# Designing an antibody Fv against a dihydroorotate dehydrogenase B subunit

The target was the FAD-binding FR-type domain from the electron transfer subunit of a probable dihydroorotate dehydrogenase B (NAD(+)) of Methanocaldococcus jannaschii.

Target sequence: EKPVICRIKEIIEESPTVKTFVVDKDFDFKPGQFAMLWLPGVDEKPFGFSSKNSFSVARVGEFTKKMHELKEGDIIGVRGPYGTYFEP

Starting Fv, numbered sequentially along each chain: VH: EVKLHQSGAELVNPGASVKISCKAPGYTSTNRIIEWVKQRPGHGLEWIGEININKGKTNYNEKFKDKATFTADTSSNTAYMQLSSLTSDDSAVYYCAKLKFFYWGQGTTVTVSS VL: DIELTQSPSSMYASLGERVTITCKASQDISENLNWFQQKPGKSPKTLIYHSNVLEDGVPSRFSGSGSGQDYSLIISSLEFEDMGIYYCLQNLKTPYTFGGGTKLELK

Predicted complex (target, then binder):
């Protein structure tokens, strides 16, 4: 499945080690689902949705360190939503 | 929704300098990049360079490195471009842009009198 | 520097006509190609980014295609509001460069 190409609209620094990346595409996710975030030429890792168009990323390894180097206007790929979800 | 507001039109003498501002209101973000673009009739659009408002890091198009100087005021979320040693070739509309050209300012017309 | 050659430089077209504007890069830019529309007295407006991704709020009659060095902007059925100047831009590497523009006028 091809990732959806998204532009980063905003990067919010939640803490010294956590950033939230807001993209220009909405995803119809359900609580408990995740997406694969793709950095072209680098790697792809799973992250939970923070909203229909945002992902919160803790800086803990090589992939997330590269995520934290992104700037507004940069491109990432998003595949999903995936995974089991909760029904109320 | 995000609006870039540029300073007003300038009429200036040859050899003078002018400083154009570009204010980007909104939430605090990191790695906020402002692009600067020149547009002259018959010459299309030319990228002058960019500045990271948060870090002050600049990247200039070599063609404009001796013409343009970028600065920023992080607290007011404002970028500035100073154009020096003005000639008639500098008469143009200058734009700032954000998100790799997704949002554009309204433009600032600079006219260098002859 | 990556040079973009945009064609045609100007054209006349009728309402309802399919319009194609091309942009050729001097080297492979790996789909880092964007399209803008500029109306008289207005700032440029982004239509398409990453070769073929339509910006929100842009009518679906606009589309983009291409890869490598060769890219196209297509208007499937021209409307009056589509008159203006169209530019391509590569944002693969600095200095970012624009095509020379295509002025689209009503026939």
């Amino acid at each position: 499945e091809k990732p959806v190409i998204c532009r980063i609209k905003e990067i919010i620094e939640e803490s010294p080690t956590v950033k939230t990346f807001v993209v220009d595409k909405d995803f119809d996710f359900k609580p408990g689902q995740f997406a694969m975030l793709w950095l072209p030429g680098v790697d792809e890792k799973p992250f939970g949705f923070s909203s229909k168009n945002s992902f919160s990323v803790a800086r803990v390894g090589e992939f997330t360190k590269k995520m934290h180097e992104l700037k507004e206007g940069d491109i990432i790929g998003v595949r999903g939503p995936y995974g089991t979800y909760f029904e109320p | 929704e995000v609006k870039l507001h540029q300073s007003g039109a300038e009429l200036v003498n040859p050899g003078a300098s002018v400083k154009i501002s570009c204010k980007a209101p909104g939430y605090t973000s990191t790695n906020r990049i402002i692009e600067w673009v020149k547009q002259r009739p018959g010459h299309g659009l030319e990228w002058i360079g960019e500045i990271n408002i948060n870090k002050g890091k600049t990247n200039y198009n070599e063609k404009f490195k001796d013409k343009a100087t970028f600065t920023a005021d992080t607290s007011s979320n404002t970028a500035y471009m100073q154009l020096s040693s003005l000639t008639s070739d500098d008469s143009a509309v200058y734009y700032c842009a954000k998100l790799k050209f997704f949002y554009w300012g309204q433009g600032t017309t600079v006219t260098v009198s002859s | 520097d990556i040079e973009l050659t945009q064609s045609p430089s100007s054209m006349y077209a009728s309402l309802g006509e399919r319009v194609t504007i091309t942009c050729k890069a001097s080297q492979d830019i790996s789909e880092n190609l964007n399209w803008f529309q500029q109306k008289p007295g207005k700032s440029p407006k982004t239509l398409i980014y990453h070769s073929n991704v339509l910006e929100d709020g842009v009518p679906s009659r606009f589309s983009g295609s291409g890869s490598g060095q060769d890219y196209s902007l297509i208007i499937s059925s021209l409307e009056f509001e589509d008159m203006g100047i169209y530019y391509c831009l590569q944002n693969l590497k600095t200095p970012y460069t624009f095509g020379g523009g295509t002025k689209l006028e009503l026939k």

All structures and binding effects here are model predictions, and none was measured in an experiment.

## CDR-H3 and CDR-H1

The first design, VH F101->L, was predicted to be beneficial. Neither side chain at this CDR-H3 position held a steady contact with the target, so the contacts did not explain the gain. L101 became part of the baseline.

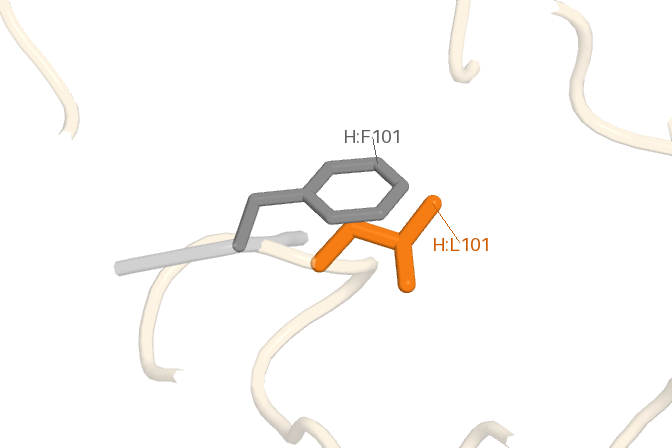
VH F101->L, with no target residue near enough to draw; close-ups show old side chains in gray, new ones in orange and target residues in blue. The close-ups each come from a single predicted structure, whose polar contacts are dashed; only those that persist from model to model count as bonds in the text.

VH L99->F, in the same loop, was inferior by the score. The leucine had rested against target E72 and G73, whereas the phenylalanine design could not be placed with confidence. The ring may have been too bulky for this spot.

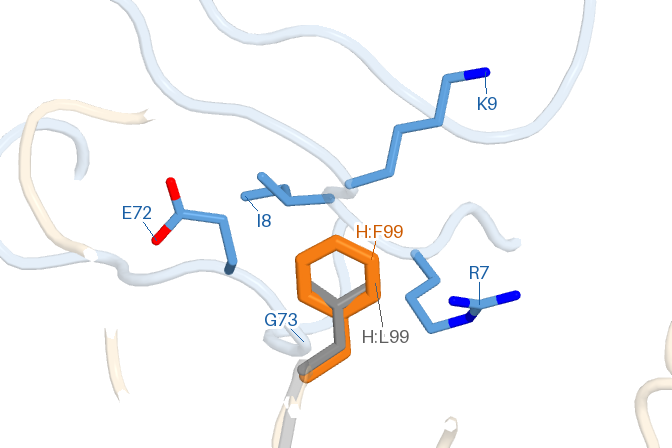
VH L99->F beside target R7, I8, K9, E72 and G73.

VH Y103->D was predicted to be neutral and was not kept. The tyrosine, at the end of CDR-H3, had only grazed target R7, and the aspartate formed no lasting contact despite its complementary charge.

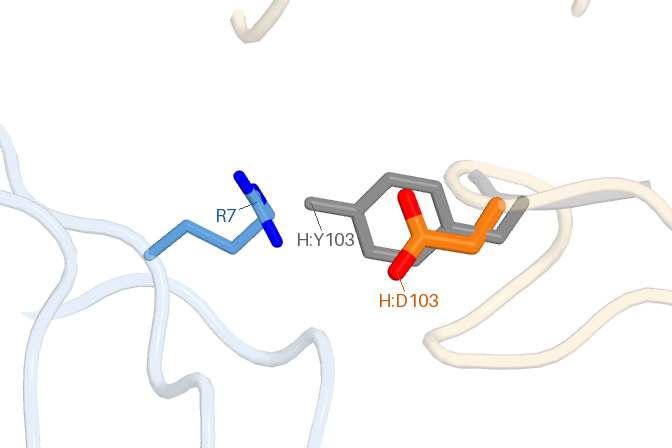
VH Y103->D with target R7.

The pair VH S29->A + VH F102->Y also came out neutral, leaving the baseline unchanged. In CDR-H1, alanine gave up the serine's hydrogen bond to target E72. In CDR-H3, tyrosine lay against target R7 as phenylalanine had. The separate effects could not be told apart.

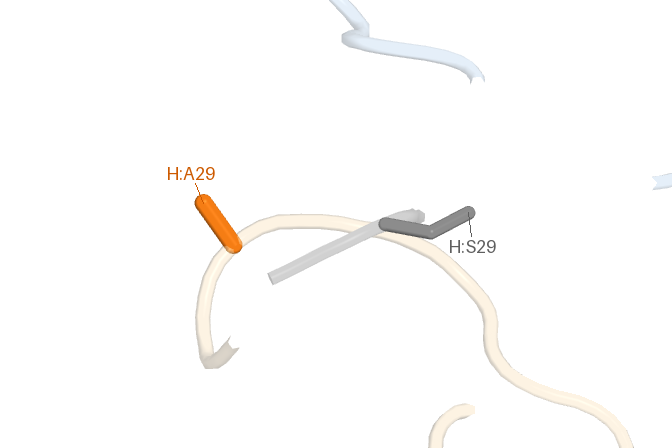
VH S29->A, with the old binder laid onto the new pose and no target residue in drawing range.

## VL position 49, CDR-L2 and CDR-H1

VL Y49->F + VL V53->K was predicted to be strongly deleterious. Y49, a framework residue bordering CDR-L2, had packed against target R7 and I75 and hydrogen bonded to target D24 and K25. V53, within the loop, had covered target I5. Removing the hydroxyl while putting a charge beside that isoleucine left no reliable pose, and either change could have been responsible.

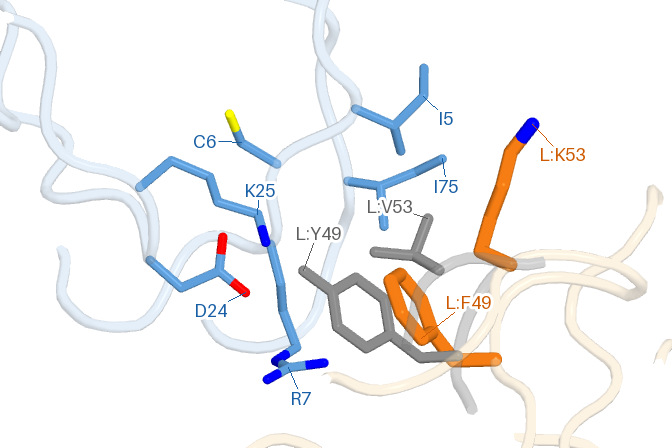
VL Y49->F + VL V53->K near target I5, R7, D24, K25 and I75.

VH S29->Y + VL Y49->H was far inferior by the score, and again the model could not settle on a pose. A large ring replaced the serine that bonded to target E72, and a smaller, more polar ring replaced the tyrosine on target R7 and I75. Crowding at the first site or poorer packing at the second was plausible.

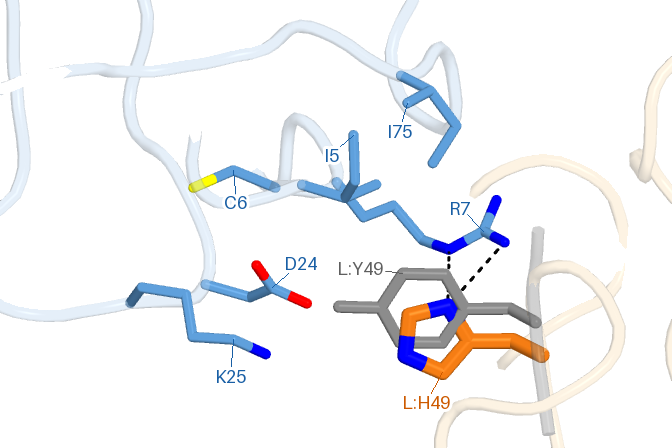
VL Y49->H near target I5, R7, D24, K25 and I75.

For VH Y27->V, the prediction was neutral. This CDR-H1 tyrosine had just brushed target E72, and valine made no steady contact, although VH S29 gained a backbone hydrogen bond to target E10. The baseline kept its tyrosine.

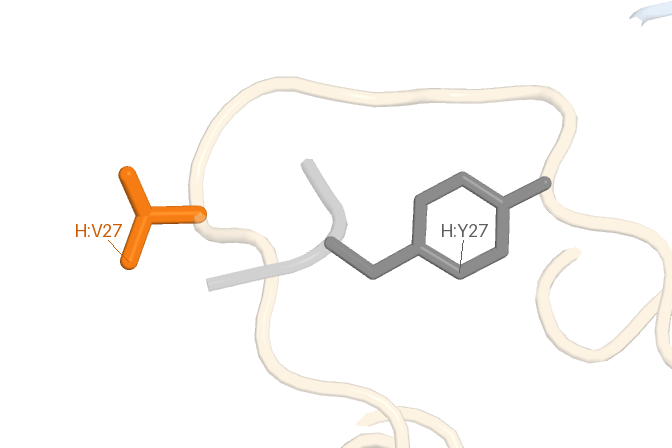
VH Y27->V, with the old binder laid onto the new pose and no target residue close enough to show.

VH T28->R + VL Y49->F was superior by the score and became the baseline. In CDR-H1, arginine traded the threonine's hydrogen bond to target E10 for light contact with E10 and I12, bringing positive charge to an acidic stretch. VL F49 lost the bonds to target D24 and K25 but stayed against R7 and I75. Meanwhile, VL D56 formed a salt bridge with target K25, and VH Y27 packed against target E72.

Neither substitution could be credited alone. Still, the hydroxyl at VL 49 was dispensable here, which made VL V53->K the likelier cause of the earlier loss.

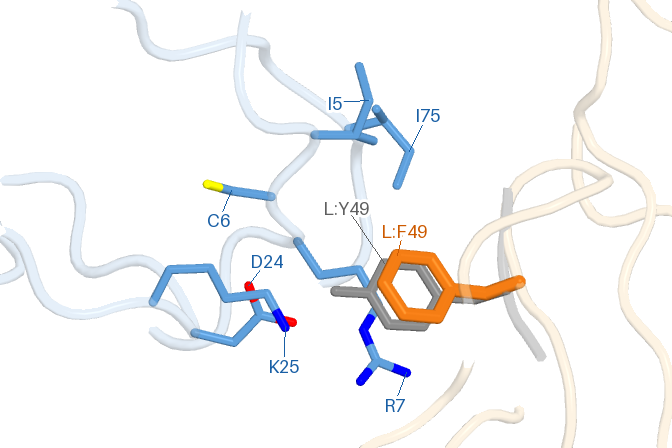
VL Y49->F with target I5, R7, D24, K25 and I75.

VL V53->G was predicted to be deleterious. Without a side chain, the position no longer reached target I5. Together with the lysine result, this suggested that the isoleucine was best matched by a nonpolar partner.

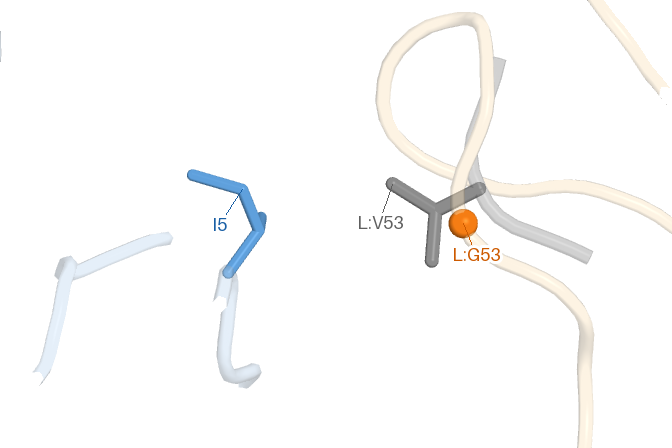
VL V53->G opposite target I5.

## The VH loops around target R7, K9 and E72

VH L99->N was predicted to be highly beneficial and was carried into the baseline. Leucine had packed against target K9 and E72. Asparagine kept the E72 contact and added a hydrogen bond to the backbone of K9. A compact amide probably suited the site because it could satisfy a main-chain polar group, which neither leucine nor phenylalanine could do.

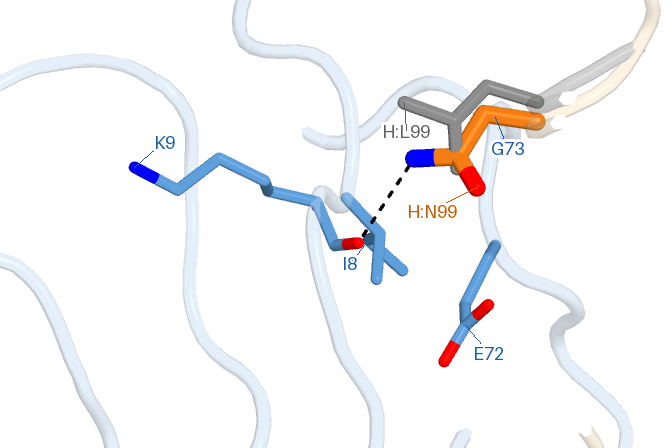
VH L99->N among target I8, K9, E72 and G73.

VH R32->Q + VH F102->G was inferior by the score. Glycine removed the ring on target R7, leaving only faint contact. In CDR-H1, glutamine grazed target E72, whereas the arginine had had no steady partner. VH Y27 lost a hydrogen bond to E72, and new contacts from VH R28, I33 and K98 evidently did not compensate.

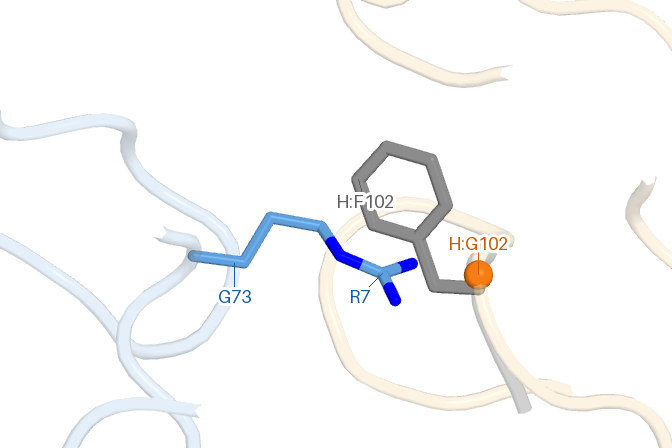
VH F102->G with target R7 and G73.

On its own, VH F102->Y was predicted to be deleterious. Tyrosine kept the packing against target R7 and even added a hydrogen bond to it, so the contacts offered no explanation. The substitution had been part of a neutral pair on an earlier baseline, so its effect may have depended on context.

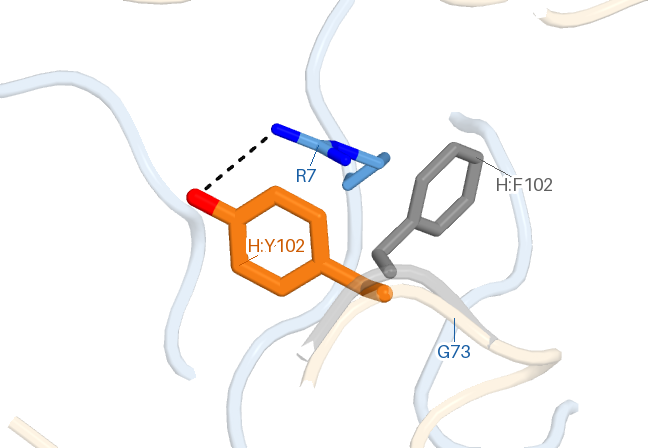
VH F102->Y with target R7 and G73.

Taken singly, VH R32->Q was also inferior by the score. Glutamine again only skimmed target E72. As before, VH R28 packed against target I12, VH I33 against target K71, and VH K98 formed a salt bridge with target E72, while VH Y27 lost its hydrogen bond there. The arginine may have helped indirectly, by shaping the loop or supplying charge near E72.

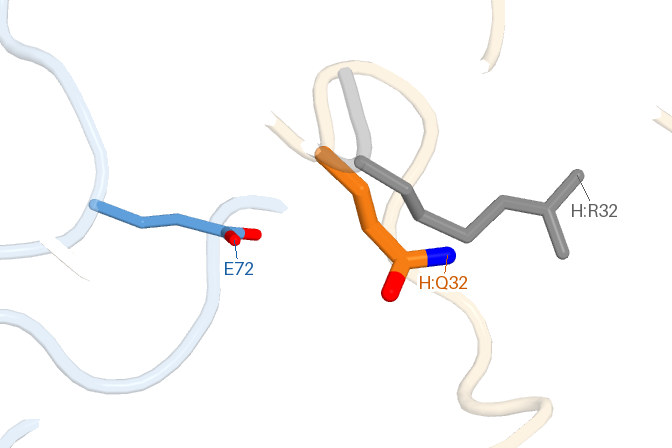
VH R32->Q beside target E72.

The score placed VH N31->E + VL S51->A as inferior to the baseline. Both residues at VH 31, in CDR-H1, made only marginal contact with target E72, and neither at VL 51, in CDR-L2, engaged the target steadily. VH R28 gained packing against target I12, but VL E55 ended up near target D24. Repulsion between acids, there or at E72, was a possible cause.

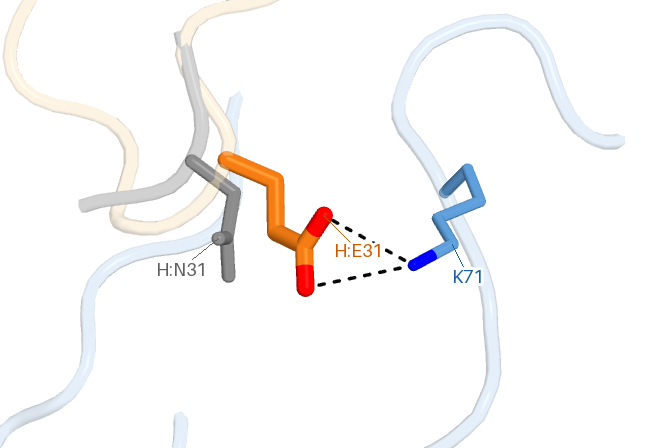
VH N31->E with target K71.

VH N31->E + VH F102->G was predicted to be strongly deleterious. This time the glutamate lay against target I11, close to the like charge of target E13. Glycine again gave up most of the contact with target R7, and a new hydrogen bond from VH Y103 to that arginine did not rescue the design.

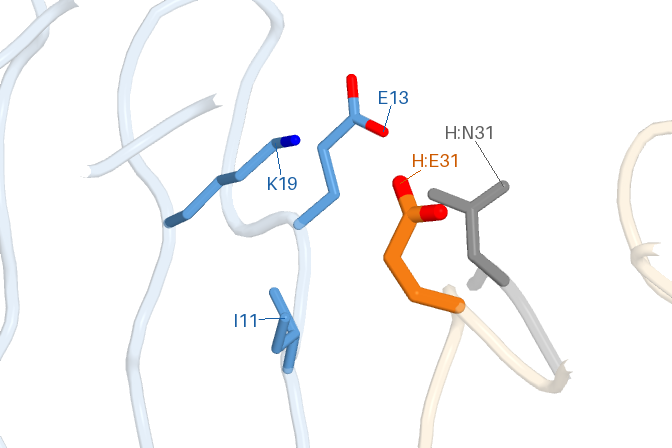
VH N31->E near target I11, E13 and K19.

VH F102->G alone was far inferior by the score, so a large loss did not require the glutamate. Packing against target R7 nearly vanished, although VH T30 gained a main-chain hydrogen bond with target I11. An aromatic ring suits arginine's flat, charged end, and glycine may also have loosened the loop. Why the loss was smaller alongside VH R32->Q was unclear.

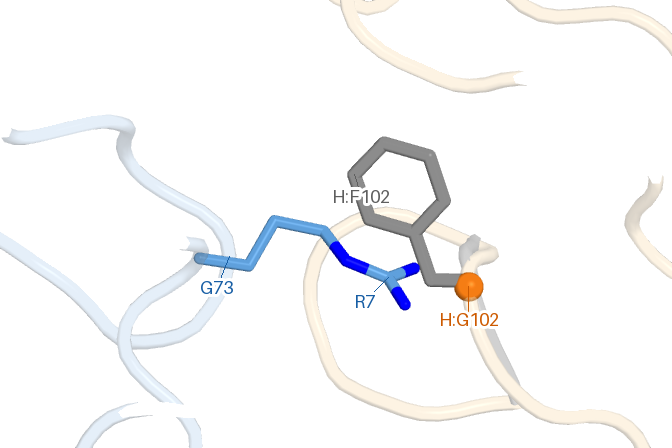
VH F102->G on its own, with target R7 and G73.

VH K100->R + VH Y103->D, both in CDR-H3, was predicted to be deleterious. Arginine preserved the lysine's salt bridge with target D74 but exchanged packing against target G73 for a hydrogen bond to the E72 backbone. Aspartate lost the tyrosine's light contact with target K9. VH N99 came away from target E72, while VH R28 and T30 gained backbone bonds along target E10 to E13. The earlier neutral result for VH Y103->D cast suspicion on the arginine, though the baseline had changed since.

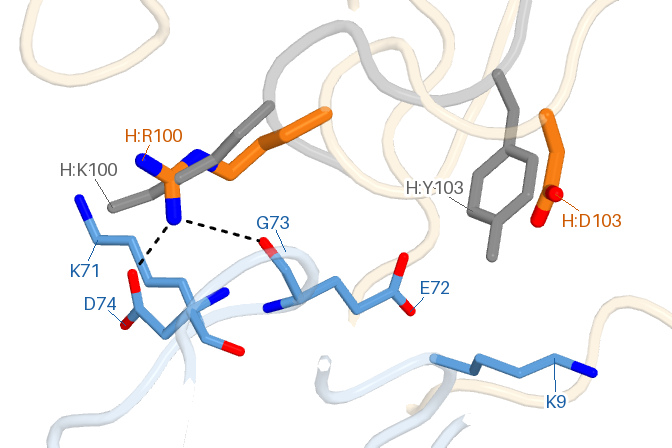
VH K100->R + VH Y103->D with target K9, K71, E72, G73 and D74.

## The interface as a whole

The best design carried VH T28->R + VH L99->N + VH F101->L + VL Y49->F. It was far superior to the start by the score, with a moderately confident predicted interface.

Final Fv: VH: EVKLHQSGAELVNPGASVKISCKAPGYRSTNRIIEWVKQRPGHGLEWIGEININKGKTNYNEKFKDKATFTADTSSNTAYMQLSSLTSDDSAVYYCAKNKLFYWGQGTTVTVSS VL: DIELTQSPSSMYASLGERVTITCKASQDISENLNWFQQKPGKSPKTLIFHSNVLEDGVPSRFSGSGSGQDYSLIISSLEFEDMGIYYCLQNLKTPYTFGGGTKLELK

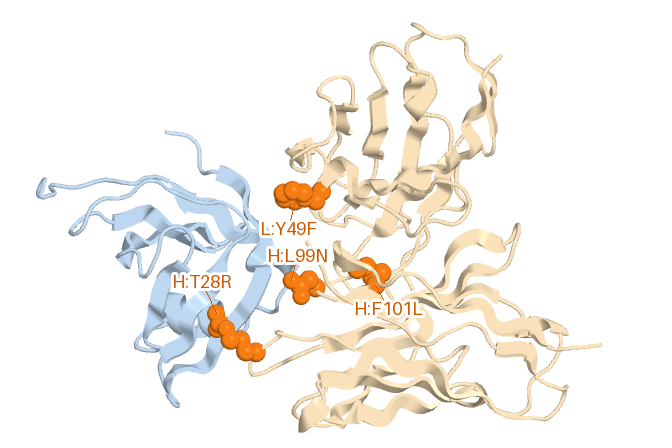
The final complex, with the target in pale blue, the binder in pale orange and side chains that differ from the start as orange spheres.

The predictions favored nonpolar cover for target I5, R7 and I75: phenylalanine at VH 102, a six-membered ring at VL 49 and valine at VL 53, with VL H50 packing alongside. At VH 99, they favored a compact amide able to bond to the target K9 backbone.

Complementary charges surrounded this core in the final model. VH R28 paired with target E10, VH K100 with target D74, VL E55 with target R7 and VL D56 with target K25, while VH Y27 and S29 hydrogen bonded to target E72. Leucine at VH 101 and arginine at VH 32 were preferred despite lacking steady contacts.

The predictions argued against a bulky ring at VH 99 and glycine at VH 102 or VL 53. Less certainly, because they were tried only in pairs, lysine at VL 53, histidine at VL 49, tyrosine at VH 29, glutamate at VH 31 and arginine at VH 100 also looked worth avoiding.